Shaping an antibody against bacterial acyl carrier protein

A leucine in a loop of bacterial acyl carrier protein marks this site, offering a hydrophobic foothold among charged neighbours. The binder is an antibody Fv, numbered sequentially along each chain. All structures and outcomes here come from computer prediction, not from measurement.

Target: MTEEMIRKVLERNGRLLTPATELAADADLYRAGLSSQASVSVMLALEESFDIEFPDQLLRKSTFASIDAIRAALTELGVE

Starting design: VH: EVQLVQSGAEVKKPGASVKVSCKASGYTSDDYLMHWVRQAPGQGLEWIGGIIVWADYIFYRRKFQGRVTMTADTSTSTVYMELSSLRSEDTAVYYCARDDLPEEYSLAYWGQGTLVTVSS VL: DVQVTQSPSSLSASVGDRVTITCRSSQSPSGKAGDWELSWYLHKPGKAPQLLIYETSKRASGVPDRFSGSGSGTDFTLTISSLQPEDFATYYCQQESIRNRTFGQGTKVEIK

At the start, heavy-chain Trp54 lies against that leucine, target Leu59, while heavy-chain Tyr57 covers target Val40 and Met43. Each trial is compared with the reference, the best design so far.

Q: Do heavy-chain Asp30 to Phe and Leu33 to Ile, with light-chain Arg99 to Tyr, make the association less stable?

A: Yes, it is predicted to be less stable. In the reference, CDR-H1 Asp30 grazes target Lys61, Leu33 rests on target Asp56 and Leu59, and CDR-L3 Arg99 forms a salt bridge with target Glu47. Tyrosine cannot supply that positive charge, but the variant has no reliable pose and no single edit can be blamed.

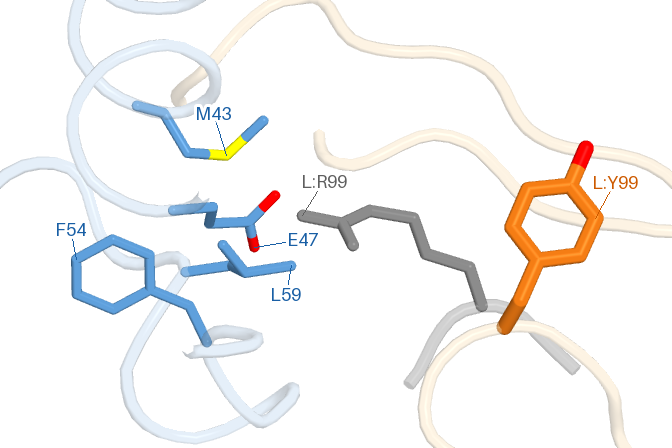
Light-chain Arg99 (gray) to Tyr (orange), overlaid on the earlier pose near target Glu47 and Leu59 (blue). In every panel, a dashed line is a polar contact in that particular model; only those that persist from model to model count as bonds in the text.

Q: Does the antibody bind better with heavy-chain Asp31 to Trp and Pro102 to Leu?

A: No, predicted binding is far worse. Asp31 in CDR-H1 sits against target Arg60 and Lys61, hydrogen-bonding to the latter's backbone, while Pro102 in CDR-H3 makes no lasting contact. The variant's placement is uncertain; a small acid plausibly suits this basic patch better than a bulky ring.

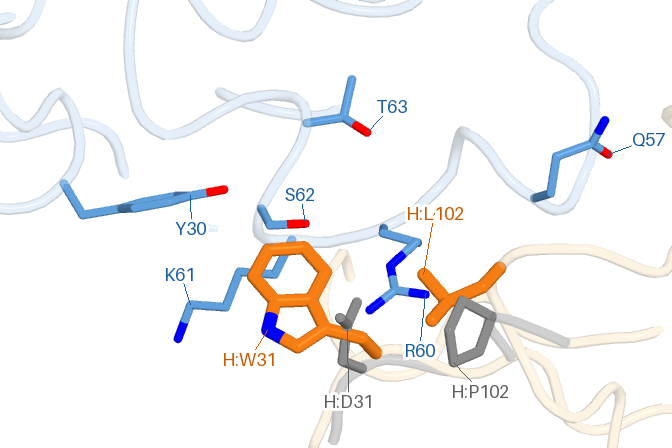
Heavy-chain Asp31 to Trp and Pro102 to Leu, overlaid on the earlier pose near target Arg60 and Lys61.

Q: Could heavy-chain Tyr105 to Leu boost binding?

A: No, it is expected to reduce binding. This CDR-H3 tyrosine only brushes target Gln57, and the leucine variant cannot be placed reliably. So faint a contact does not explain the loss.

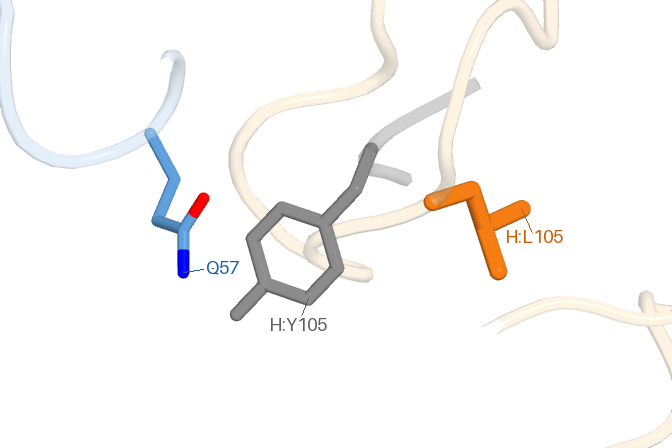
Heavy-chain Tyr105 to Leu beside target Gln57.

Q: Do heavy-chain Ile52 to Asp and light-chain Gly34 to Arg destabilize the complex?

A: Yes, the modelled complex is far less stable, with no trustworthy pose. Ile52 in CDR-H2 skims target Met43 and Leu59, and Gly34 in CDR-L1 skims target Glu53 and Leu77. A charge beside hydrophobic residues may be costly, as may a long side chain where there was none.

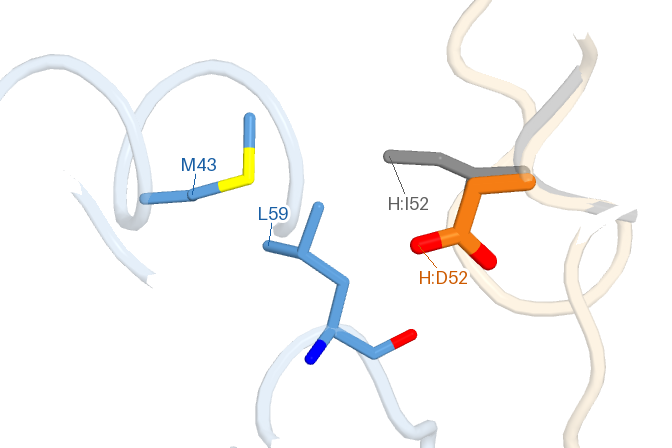
Heavy-chain Ile52 to Asp, overlaid on the earlier pose near target Met43 and Leu59.

Q: Is binding better with heavy-chain Leu33 to Tyr?

A: No, it is predicted to be worse. The leucine fits against target Asp56 and Leu59. Tyrosine's contacts are uncertain, but its ring may be too large for that space.

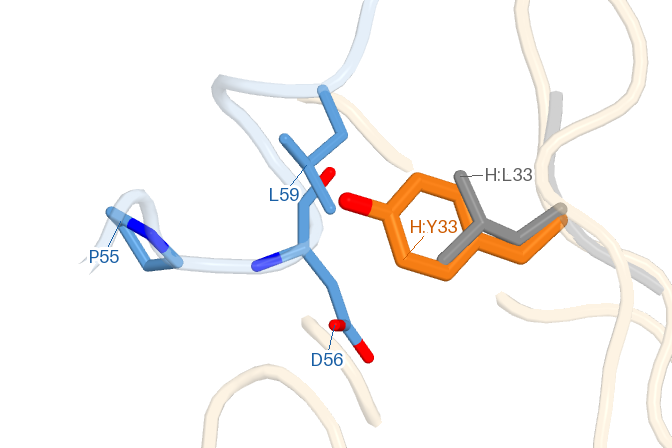
Heavy-chain Leu33 to Tyr, overlaid on the earlier pose near target Pro55, Asp56 and Leu59.

Q: Could heavy-chain Trp54 to Ile and light-chain Ile98 to Asn raise affinity?

A: No, computed affinity falls. Trp54 in CDR-H2 spreads over target Ser39, Leu59, Arg60, Lys61 and Phe64 and hydrogen-bonds to the Leu59 backbone. Ile98 in CDR-L3 leans on target Glu53. No clear pose emerges. Isoleucine lacks tryptophan's broad face and ring NH, a plausible cause, though the edits are not separated.

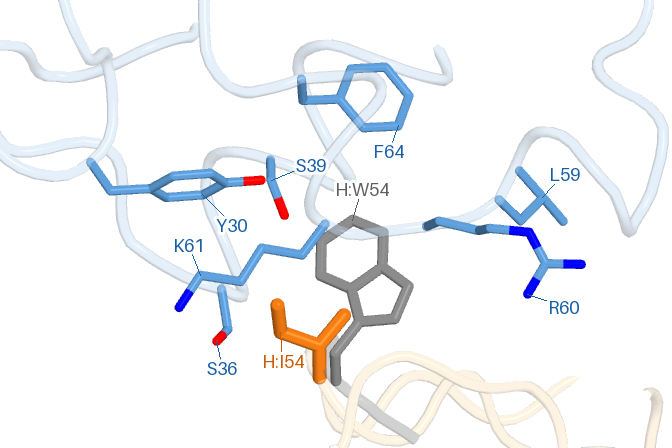
Heavy-chain Trp54 to Ile among target Ser39, Leu59, Arg60, Lys61 and Phe64.

Q: Do heavy-chain Ile52 to Val and Tyr105 to Lys, with light-chain Glu96 to Ser, make the association less stable?

A: No, it is predicted to become more stable, and this design becomes the reference. Glancing contacts turn into packing, with Val52 on target Leu59 and Lys105 on target Gln57. Position 96 in CDR-L3 has no steady contact before or after. Heavy-chain Trp54 also gains target Tyr30, and light-chain Arg99 reaches target Leu59. Slimmer side chains may let the loops settle closer, but the credit belongs to the set.

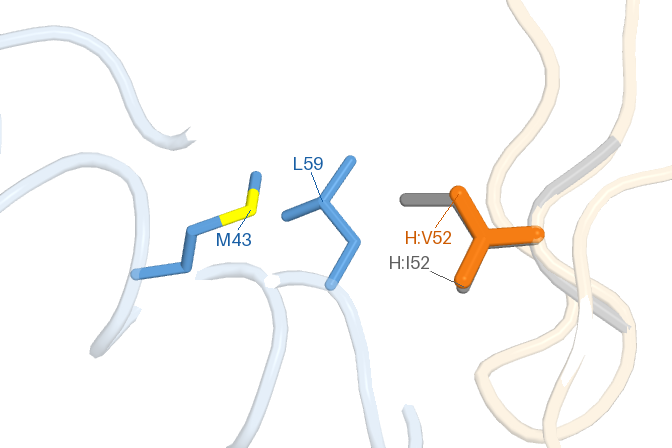
Heavy-chain Ile52 to Val beside target Met43 and Leu59.

Q: Does the antibody bind better with heavy-chain Asp31 to Ser, plus light-chain Ala33 to Met and Arg99 to Tyr?

A: No, modelled binding is far worse, and the pose is unresolved. In the reference, Asp31 meets target Arg60 and Lys61, Ala33 in CDR-L1 meets target Leu77, and Arg99 meets target Glu47 and Leu59. Removing two charges that complement the target may account for the drop.

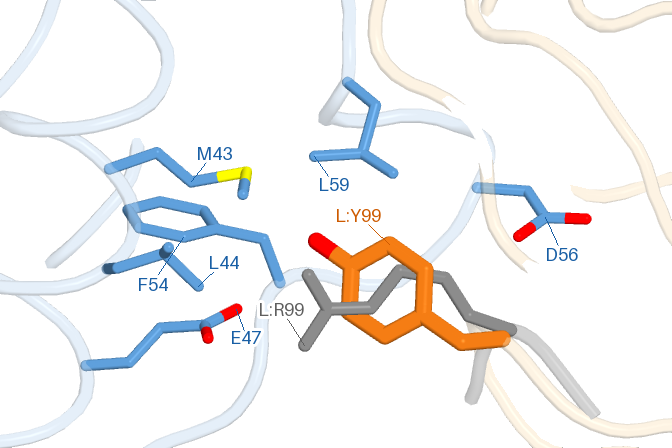
Light-chain Arg99 to Tyr, overlaid on the earlier pose near target Glu47, Asp56 and Leu59.

Q: Could light-chain Ala33 to Phe strengthen binding?

A: No, it is expected to weaken binding greatly. Alanine tucks against target Leu77. The ring may not fit in this setting, although there is no dependable structure to confirm that.

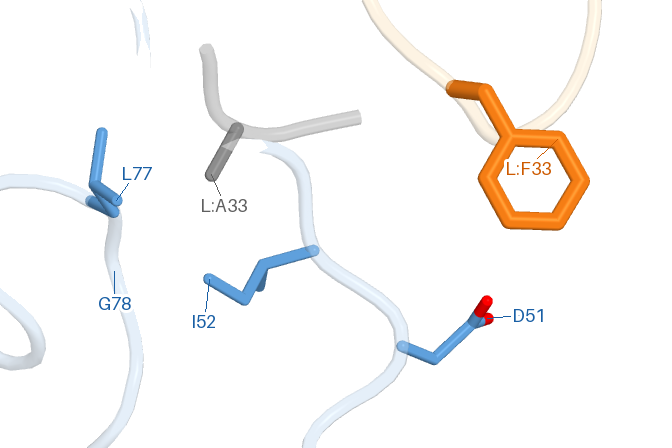
Light-chain Ala33 to Phe, overlaid on the earlier pose near target Ile52 and Leu77.

Q: Do light-chain Ala33 to Phe and Ser97 to Gln loosen the association?

A: No, predicted stability rises, and both edits join the reference. Phe33 keeps the contact with target Leu77 and adds target Pro55, both good partners for a nonpolar ring. Gln97 in CDR-L3 grazes target Asp56, whereas serine had no steady contact, and heavy-chain Leu33 leaves target Leu59. Since Phe33 alone fares badly, Gln97 seems to help accommodate it, though its faint contact does not show how. Gln97 is not tested alone.

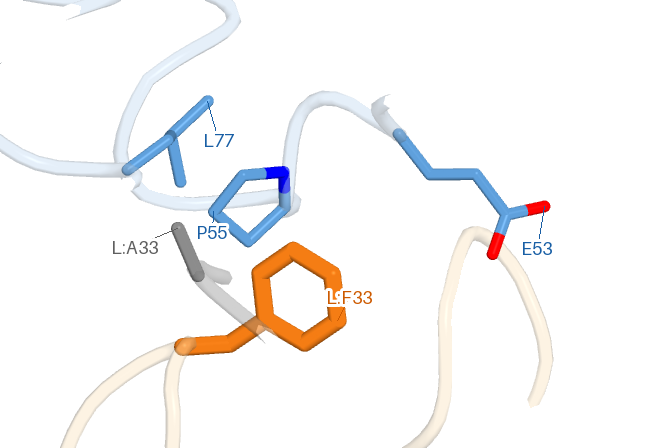
Light-chain Ala33 to Phe near target Pro55 and Leu77, with the old binder overlaid on the new pose.

Q: Is the target bound better with heavy-chain Leu33 to Ile?

A: Yes, computed binding is better, and the edit is kept. Both side chains rest on target Asp56, and light-chain Arg101 loses its salt bridge to that residue, so the contacts do not explain the gain. This edit was also in the first trial: a losing combination can contain an edit that helps in another setting.

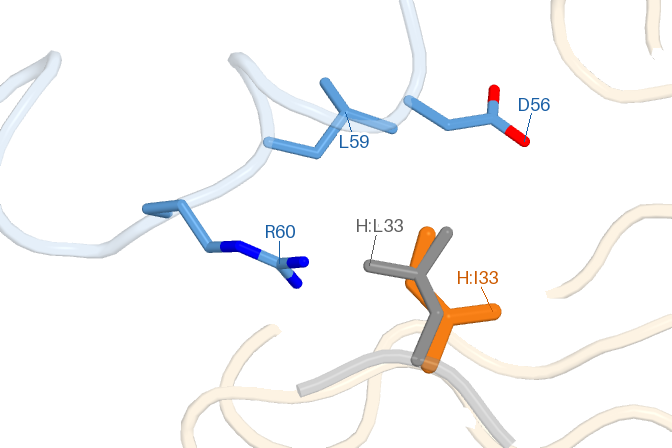
Heavy-chain Leu33 to Ile beside target Asp56, Leu59 and Arg60.

Q: Could heavy-chain Pro102 to Ile and Glu103 to Asp, with light-chain Arg99 to Trp, boost affinity?

A: No, predicted affinity drops sharply, leaving no reliable pose. In CDR-H3, Pro102 only brushes target Arg60 and Glu103 has no lasting contact. Arg99, however, now pairs with target Glu47, hydrogen-bonds to the backbone of target Phe54, bonds through its own backbone to target Asp56, and lies on target Leu59. Disrupting that network is the likeliest cause, though it is not isolated.

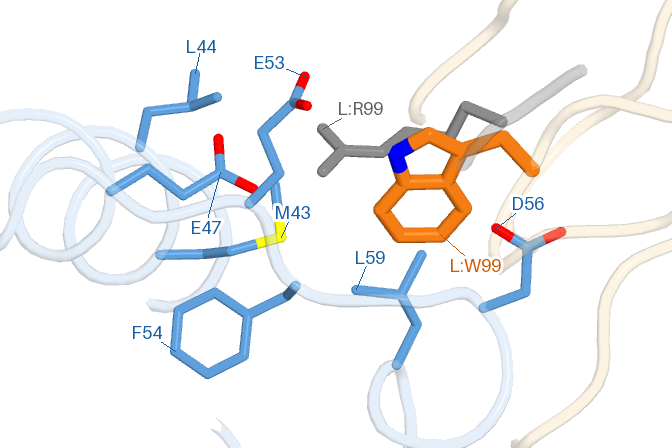
Light-chain Arg99 to Trp, overlaid on the earlier pose near target Glu47, Phe54, Asp56 and Leu59.

Q: Do heavy-chain Asp31 to Gly, Ile33 to Val and Trp54 to Val make the complex less stable?

A: Yes, it is modelled as far less stable. All three side chains shrink: Asp31 at target Arg60 and Lys61, Ile33 at target Asp56, and Trp54 across the patch around target Leu59 and Phe64. The new contacts are uncertain, but together the edits probably remove too much packing surface.

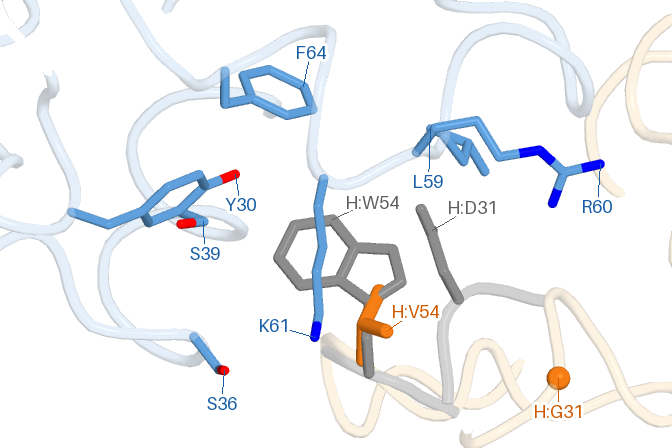
Heavy-chain Trp54 to Val and Asp31 to Gly, overlaid on the earlier pose near target Leu59, Arg60, Lys61 and Phe64.

Q: Does binding improve with heavy-chain Lys105 to Arg, plus light-chain Lys32 to Trp and Arg99 to Lys?

A: No, it is predicted to be far worse, and the antibody docks differently. Arg105 loses lysine's contact with target Gln57. Position 32 in CDR-L1, previously without a steady partner, puts its tryptophan on target Leu59, Arg60, Lys61 and Phe64. Lys99 keeps the bridge to target Glu47 and meets target Met43, but lacks arginine's hydrogen bonds. The new tryptophan may compete for the patch that heavy-chain Trp54 occupies in the reference.

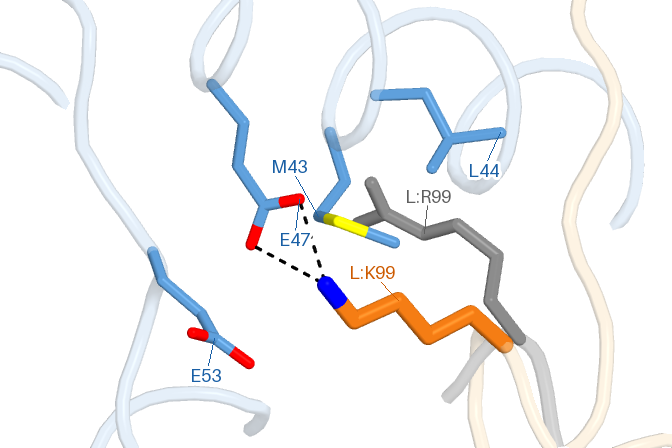
Light-chain Arg99 to Lys near target Met43 and Glu47, with the old binder overlaid on the new pose.

Q: Could heavy-chain Ala55 to Ser tighten binding?

A: No, binding is expected to weaken. Either residue at this CDR-H2 position just grazes target Ser36 and Val40, but with serine, neighbouring Trp54 loses its packing against target Leu59. The added hydroxyl may nudge the loop out of place.

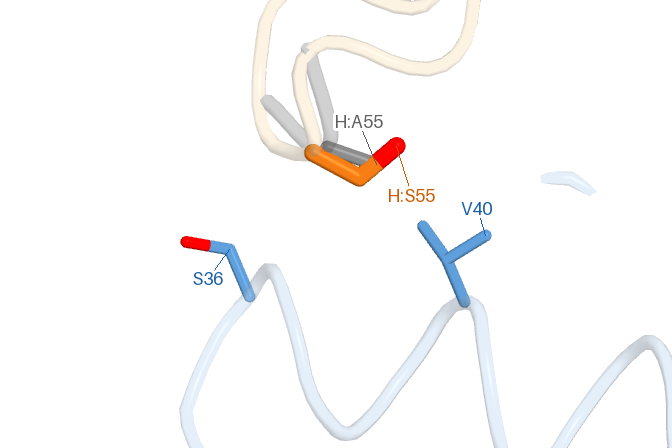
Heavy-chain Ala55 to Ser beside target Ser36 and Val40.

The best design overall comes from the eleventh trial and is predicted to bind far better than the start, with a confidently modelled interface. It carries heavy-chain Leu33 to Ile, Ile52 to Val and Tyr105 to Lys, and light-chain Ala33 to Phe, Glu96 to Ser and Ser97 to Gln.

Final design: VH: EVQLVQSGAEVKKPGASVKVSCKASGYTSDDYIMHWVRQAPGQGLEWIGGIVVWADYIFYRRKFQGRVTMTADTSTSTVYMELSSLRSEDTAVYYCARDDLPEEKSLAYWGQGTLVTVSS VL: DVQVTQSPSSLSASVGDRVTITCRSSQSPSGKFGDWELSWYLHKPGKAPQLLIYETSKRASGVPDRFSGSGSGTDFTLTISSLQPEDFATYYCQQSQIRNRTFGQGTKVEIK

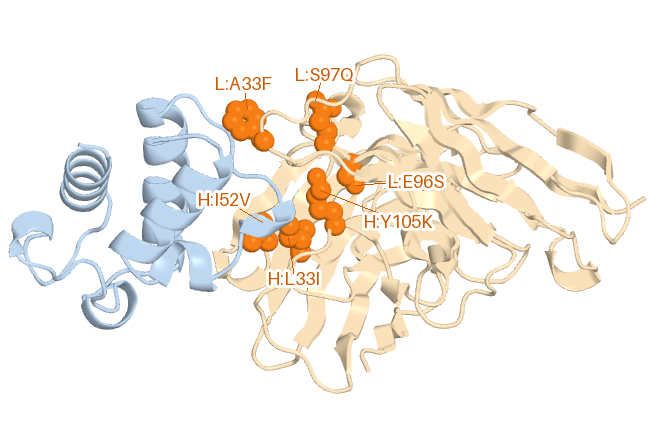
The final complex, with the target pale blue, the binder pale orange and side chains that differ from the start as orange spheres.

The predictions favor a hydrophobic centre ringed by complementary charges. At the centre, heavy-chain Trp54 lays a broad ring over target Leu59 and Phe64, supported by compact heavy-chain Val52 on target Leu59 and heavy-chain Tyr57 on target Val40 and Met43. On one side, light-chain Arg99 supplies a positive charge for target Glu47 and a hydrogen bond to the target backbone. On the other, heavy-chain Asp30, Asp31 and Asp99 face target Arg60 and Lys61.

They also favor isoleucine at heavy-chain 33, lysine at heavy-chain 105 as part of its set, and phenylalanine at light-chain 33 against target Leu77, but only alongside light-chain Gln97. They disfavor tyrosine at heavy-chain 33, serine at heavy-chain 55 and leucine at heavy-chain 105. On the weaker evidence of combined edits, they argue against shrinking heavy-chain Trp54, putting an acid at heavy-chain 52, or replacing heavy-chain Asp31 or light-chain Arg99.